The starting design is an 86-residue minibinder directed at a TetR/AcrR family transcriptional regulator from Actinomycetes. Every structure and binding outcome described here is computed, not measured.

Target sequence: MAPERPRTPYDAASLVALAADVFTRRGYDGTSISDLARAAGLTKSSIYHHVEGKEHLLRLALERALDPLFAVLDEPQAREGAALARLEHVLRRQVEVLVRELPYVTLLLRVRGNTETERWALQRRREFDAVVAGLAREAAAEGDLRSDLDAALVARLVAGMTNSVVEWYRPAGQRAERGTRPGVQHLADTVVHLALDGWRAR

Starting binder sequence: MSEAFKEVLRIIKENQGKESQIIESAYYGISAVLLRDKKGKLRRLEIPDGKELLDYLDNSKFVKFISIEEDDGFLIASFRTKLKKR

Backbone model:
Amino acid sequence: MAPERPRTPYDAASLVALAADVFTRRGYDGTSISDLARAAGLTKSSIYHHVEGKEHLLRLALERALDPLFAVLDEPQAREGAALARLEHVLRRQVEVLVRELPYVTLLLRVRGNTETERWALQRRREFDAVVAGLAREAAAEGDLRSDLDAALVARLVAGMTNSVVEWYRPAGQRAERGTRPGVQHLADTVVHLALDGWRAR
Amino acid sequence: MSEAFKEVLRIIKENQGKESQIIESAYYGISAVLLRDKKGKLRRLEIPDGKELLDYLDNSKFVKFISIEEDDGFLIASFRTKLKKR
């Protein structure tokens, strides 16, 4: 196994970013190392200098989505205080991470479990969703969410609403077809407001 | 019992009132337990036989089971550590 050479102008992080973009556009299964090399303007040998292969690139790209999502769950505002306040923080930060890491989160939401790496990612997705649903149930047990709604069902619907952003959001540097793109904070505020105003206890 | 099992039990005694999750994968046959320690940090521990842990917790006074769900090849059991009286 050849050692990595961190002196290249295109480090492992930029190669992972390119790979995530290509995987999202062409599908993981439909992308070869040769396709990635061509897209990067590199030889296959140069790619193998940074990574062990296509599945290793996939793992690194999925970690670029999963790591910051799980990091939100350990932020002080997600650990301290009433469960509803912690839930609100997590939902807001989840939207912000989704926008910041859009190519990687898009890829994460599209994995299908055909490989060990994809099955690992599917399990990590379930783990994140389960922790968030648990936080919602804690808020309900504290009396801060309405008791006539199933907290797990609402959390699932809110996750679906939040995840749908990957289907239409255009990051900065893309030409907008019409009007303006919402700022990240405005988007996060809208998602949180829509999700929680109907769910809070009265 | 394994070292991971013992660590899960230690943390359960610390995380009063917080929910914990056991996720078992049909793909691996291994359970992962997610729970918060006394500092609020999310801990993830792999337990090779989650059925033994579930049986132990079911017979204990330390936890209350909230739900057991199946979702696309995953079994998700949620439980809450019982609050201690002040």
């Amino acid at each position: 196994m050849a050692p990595e050479r961190p002196r290249t102008p295109y480090d492992a992080a930029s190669l992972v970013a390119l790979a995530a973009d290509v995987f999202t556009r062409r599908g993981y299964d439909g992308t070869s190392i040769s396709d990635l090399a061509r897209a990067a303007g590199l030889t296959k040998s140069s790619i193998y200098h940074h990574v062990e292969g296509k599945e290793h690139l996939l793992r690194l790209a999925l970690e670029r989505a999963l790591d910051p999502l799980f990091a939100v769950l350990d932020e002080p505002q997600a650990r301290e205080g009433a469960a509803l306040a912690r839930l609100e923080h997590v939902l807001r930060r989840q939207v912000e991470v989704l926008v910041r890491e859009l190519p990687y989160v898009t890829l994460l939401l599209r994995v299908r479990g055909n490989t060990e790496t994809e099955r690992w990612a599917l399990q990590r997705r379930r783990e994140f969703d389960a922790v968030v649903a648990g936080l919602a149930r804690e808020a309900a047990a504290e009396g801060d969410l309405r008791s006539d709604l199933d907290a797990a069902l609402v959390a699932r619907l809110v996750a679906g609403m939040t995840n749908s952003v990957v289907e239409w959001y255009r990051p900065a540097g893309q030409r907008a077809e019409r009007g303006t793109r919402p700022g990240v904070q405005h988007l996060a505020d809208t998602v949180v407001h829509l999700a929680l105003d109907g769910w809070r206890a009265r | 019992m394994s070292e991971a099992f013992k660590e899960v039990l230690r943390i359960i005694k610390e995380n009063q009132g917080k929910e914990s999750q056991i996720i078992e994968s049909a793909y691996y046959g291994i359970s992962a337990v997610l729970l918060r320690d006394k500092k609020g940090k999310l801990r993830r521990l792999e337990i090779p036989d989650g059925k033994e842990l579930l049986d132990y917790l079911d017979n204990s006074k330390f936890v209350k089971f909230i739900s057991i769900e199946e979702d696309d090849g995953f079994l998700i059991a949620s439980f809450r550590t019982k609050l201690k009286k002040r």

The binder lays five strands and their loops across a helical face of the target. Binder L34 and L42 meet target V131, while binder I23, Y27, Y28 and F74 cover the stretch from target R119 to E127. Salt bridges join binder R36 and R44 to target D74 and E127, respectively, and binder E19, D71 and D72 to target arginines. All mutations are in the binder, and each variant is built on and compared with the running best, initially this design.

## Variant 1: L42→Q

L42, on strand 3, rests against target L73 and V131. With glutamine here, the design is predicted to bind far worse. A backbone hydrogen bond to target D74 survives but the packing disappears, suggesting that a polar amide suits this hydrophobic patch poorly.

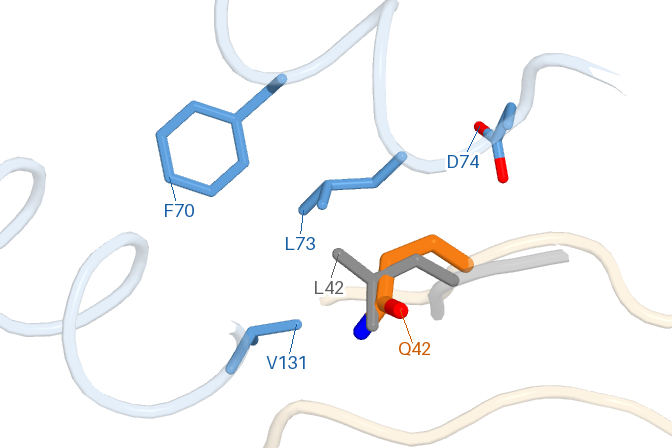
L42→Q, with the old side chain in gray, the new one in orange, and target F70, L73, D74 and V131 in blue. Here and below, any dashes link polar atoms that lie close in one sampled model; the text goes by what most predictions agree on, which may be fewer bonds.

## Variant 2: I76→M

I76, on strand 5, only grazes target A130. Predicted binding is essentially unchanged, so isoleucine stays. Methionine leans on target R126, apparently to little benefit.

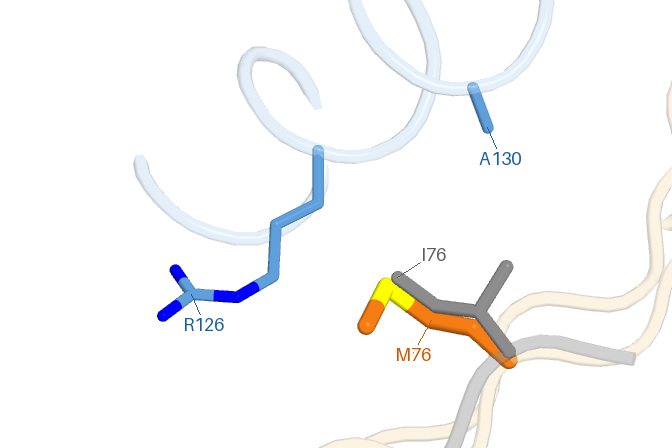
I76→M beside target R126 and A130.

## Variant 3: R44→H

On strand 3, R44 lies against target R124 and E127, forming a salt bridge with the latter. The variant is predicted to bind worse. Histidine keeps only a hydrogen bond to E127. Losing the ion pair and packing probably outweighs any relief of repulsion from R124.

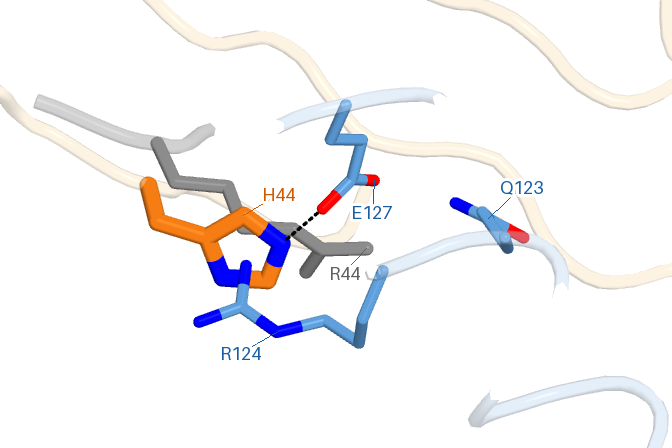
R44→H with target Q123, R124 and E127.

## Variant 4: R36→K and E69→G

R36, on strand 2, pairs with target D74 and hydrogen-bonds to the backbone of target L73, while E69, on strand 4, skims target A152 and R156. The double mutant is predicted to bind far worse. Lysine makes neither bond yet remains near the like-charged target R86, and glycine has no stable contact. The pose shifts, and binder E19 loses its salt bridge to target R137. Loss of arginine's branched hydrogen-bonding group is a plausible cause, though glycine may also loosen the strand.

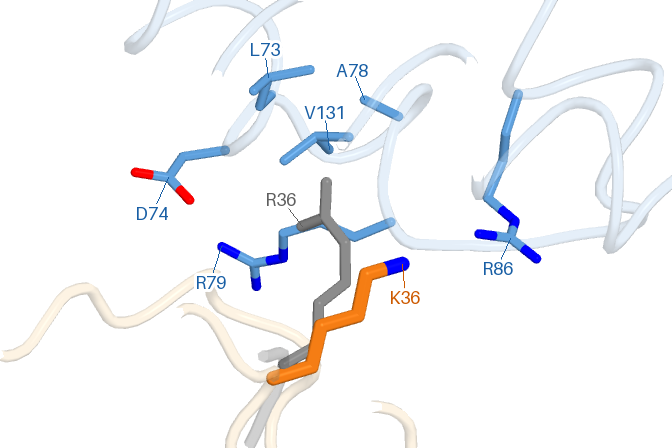
R36→K among target residues including L73, D74 and R86.

## Variant 5: F74→Y

The ring of F74, on strand 5, covers target L122, Q123 and R126. This variant is predicted to bind about as well and is not kept. Tyrosine gives up L122, while binder I23 and I30 gain packing on target A130 and Q123, respectively, perhaps compensating.

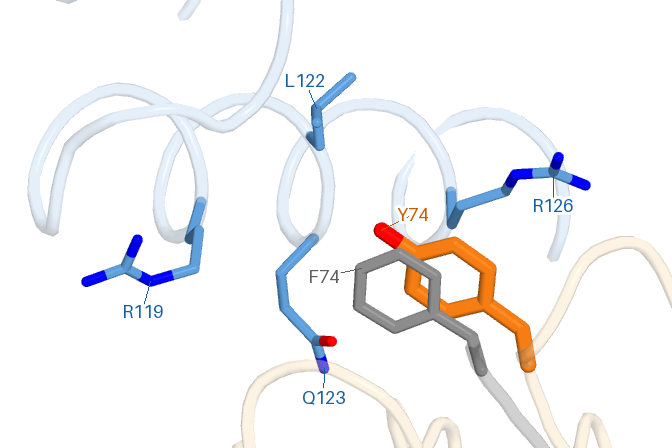
F74→Y with target R119, L122, Q123 and R126.

## Variant 6: R80→V

R80, also on strand 5, brushes target R137, E138 and A141. Predicted binding hardly moves, and arginine is retained. Valine makes no lasting contact, consistent with a peripheral position.

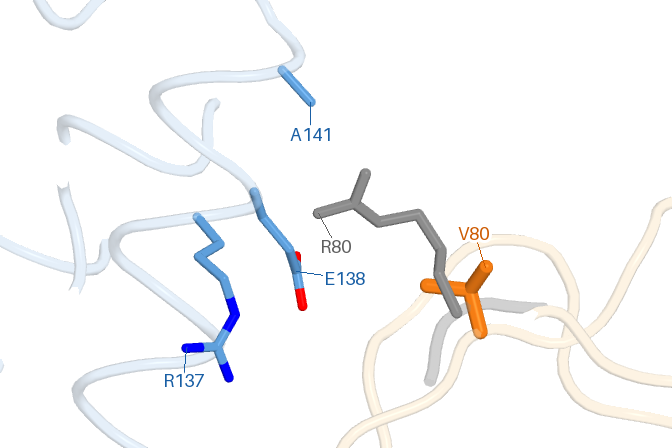
R80→V near target R137, E138 and A141.

## Variant 7: L34→A

L34, on strand 2, sits against target E127 and V131. The alanine variant is predicted to bind far worse and cannot be placed reliably on the target. A methyl group is probably too small to replace leucine's packing.

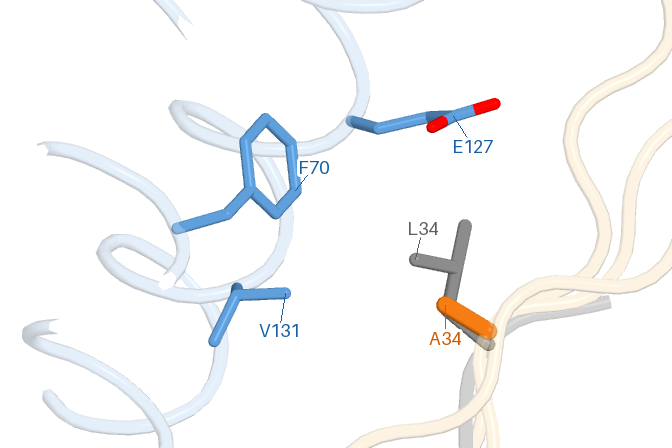
L34→A with target F70, E127 and V131.

## Variant 8: L53→M and D71→E

L53, in helix 2, has no persistent target contact. D71, on strand 4, rests on target R126 and forms salt bridges with it and target R156. The combination is predicted to bind better and becomes the running best. M53 stays off the interface, E71 keeps only the R156 bridge, and binder K18 gains packing on target E138. These contacts do not clearly explain the gain, and neither mutation can be credited alone.

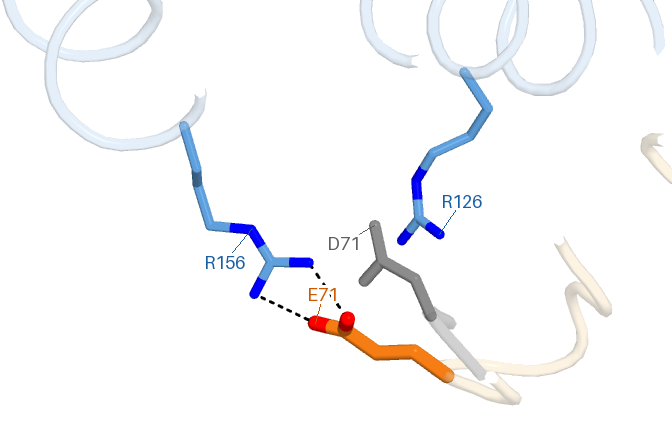
D71→E with target R126 and R156.

## Variant 9: E71→W

Tryptophan replaces the glutamate now paired with target R156. The result is predicted to bind worse. The ring lies against target R126, D129 and R156, and binder E69 and E70 gain polar contacts. These gains apparently fail to offset the lost salt bridge and the contacts lost by binder K18 and I30.

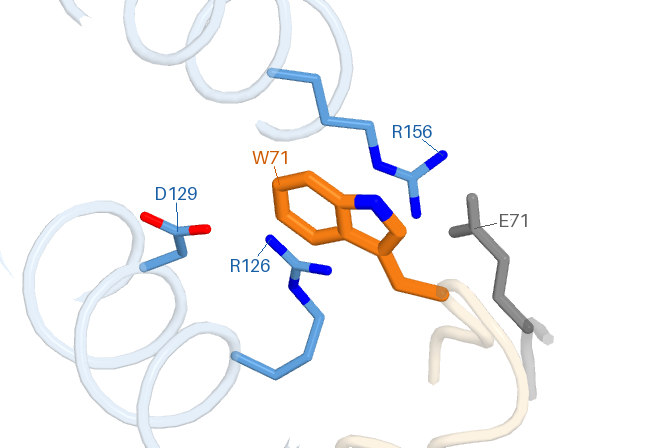
E71→W beside target R126, D129 and R156.

## Variant 10: I30→M

I30, on strand 2, makes a backbone hydrogen bond to target Q123. With methionine, the design is predicted to bind worse. Only a glancing contact with Q123 remains, and binder K18 leaves target E138. The β-branched isoleucine may hold the strand in better shape for that bond.

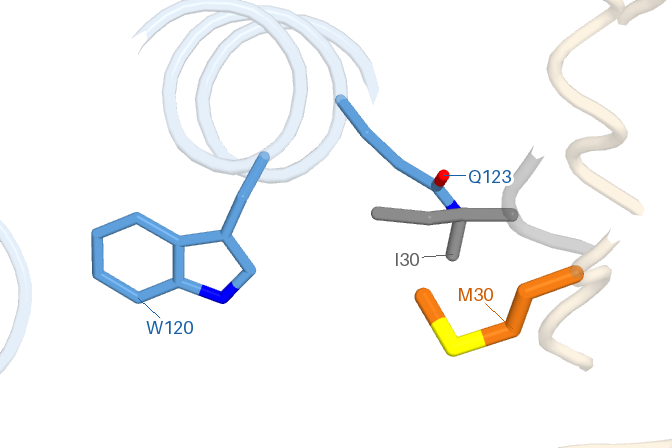
I30→M near target W120 and Q123.

## Variant 11: Y28→K

Loop residue Y28 leans on target R119. The lysine variant is predicted to bind better, so K28 joins M53 and E71 in the running best. Lysine still meets R119. Elsewhere, binder Q21 and S25 gain hydrogen bonds to the target's A130 backbone and Q123, respectively, and binder I23 reaches target V131, while binder K18 and E19 lose contacts. Since lysine has no charge attraction to arginine, the benefit may come from this redistribution toward strand 1.

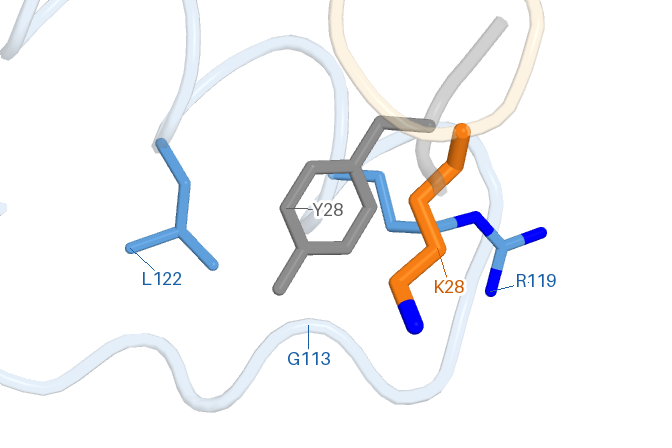
Y28→K with target G113, R119 and L122.

## Variant 12: R36→Q and G40→D

R36 now lies against target R79 as well as bonding to target L73 and D74. G40, on strand 3, grazes D74 and R79. This variant is predicted to bind far worse. D40 meets R79, but Q36 has no stable partner, and binder Q21 and I23 lose their hold around target A130. The missing arginine bonds are a likely cause, although D40 may contribute.

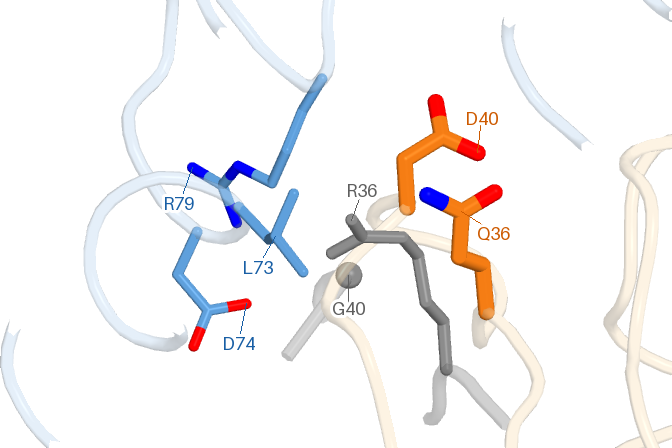
R36→Q and G40→D with target L73, D74 and R79.

## Variant 13: S31→N and D72→G

S31, on strand 2, lightly touches target Q123, and loop residue D72 forms a salt bridge with target R126. With both replaced, the design is predicted to bind far worse. Neither new residue holds a contact, and binder Y27 loses target L122. Removing the charge partner of R126 could explain the drop, but the mutations are not tested separately.

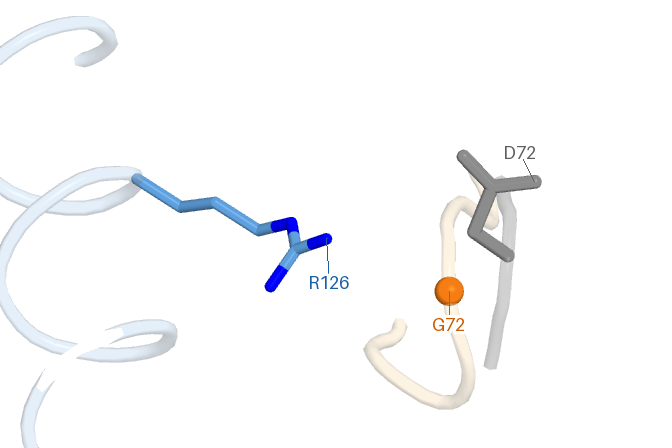
D72→G beside target R126.

## Variant 14: R36→H

Here R36, which engages target L73, D74 and R79, is the only residue changed. The variant is predicted to bind far worse. Histidine keeps none of these contacts, and binder Q21 and I23 also lose theirs around target A130. Shorter and mostly neutral, it probably lacks the necessary reach and charge.

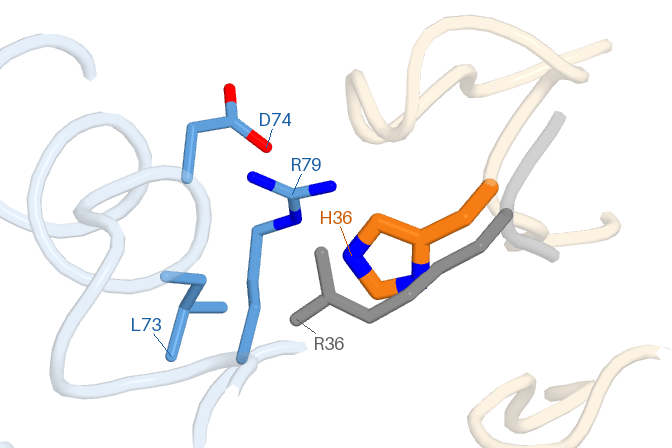
R36→H with target L73, D74 and R79.

## Variant 15: R36→Q and E71→L

R36 and E71 form salt bridges with target D74 and R156, respectively. Replacing both gives a design predicted to bind far worse. Q36 only skims target R86 and E138, and L71 settles on target R126. Binder E19 gains a salt bridge to target R137, which seemingly cannot make up for the lost ion pairs.

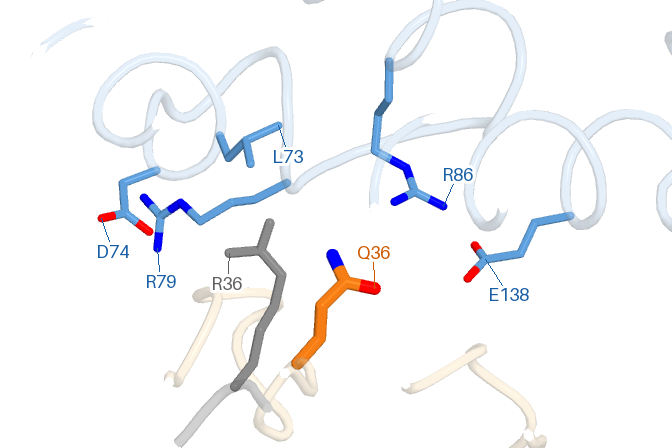
R36→Q with target L73, D74, R79, R86 and E138.

## Variant 16: L34→G and S67→T

L34 rests on target E127, while S67, on strand 4, is in marginal contact with target R137. The double mutant is predicted to bind far worse, and no reliable binding pose emerges. The resemblance to L34→A points to the loss of leucine's bulk, though an effect of T67 cannot be excluded.

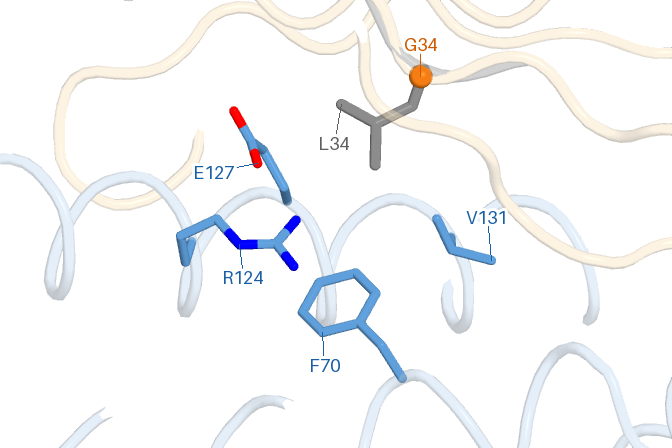
L34→G, superposed on the earlier design's pose, with target F70, R124, E127 and V131.

## The final design and the target's preferences

Variant 11 is the best overall. It carries Y28→K, L53→M and D71→E and is predicted to bind far better than the starting design, with a confidently modelled interface.

Final binder sequence: MSEAFKEVLRIIKENQGKESQIIESAYKGISAVLLRDKKGKLRRLEIPDGKEMLDYLDNSKFVKFISIEEEDGFLIASFRTKLKKR

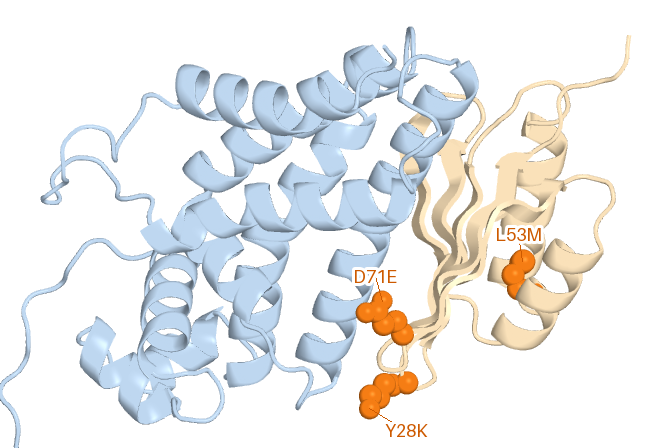
The final complex, with the target in pale blue, the binder in pale orange and the side chains that differ from the start as orange spheres.

The predictions favor a sheet that combines hydrophobic packing with matched charges. Single mutations give the clearest support to binder L34 against target E127, binder L42 against target F70 and L73, and binder arginines 36 and 44 paired with target D74 and E127. Acidic residues at binder positions 71 and 72 appear to suit target R156 and R126, although the evidence for 72 comes from a double mutant. In the binder, lysine is preferred to tyrosine at 28 and isoleucine to methionine at 30, whereas positions 74, 76 and 80 tolerate the replacements tried. The predictions disfavor shrinking binder L34, making L42 polar, replacing R36 or R44, and removing the acids that face the target's arginines.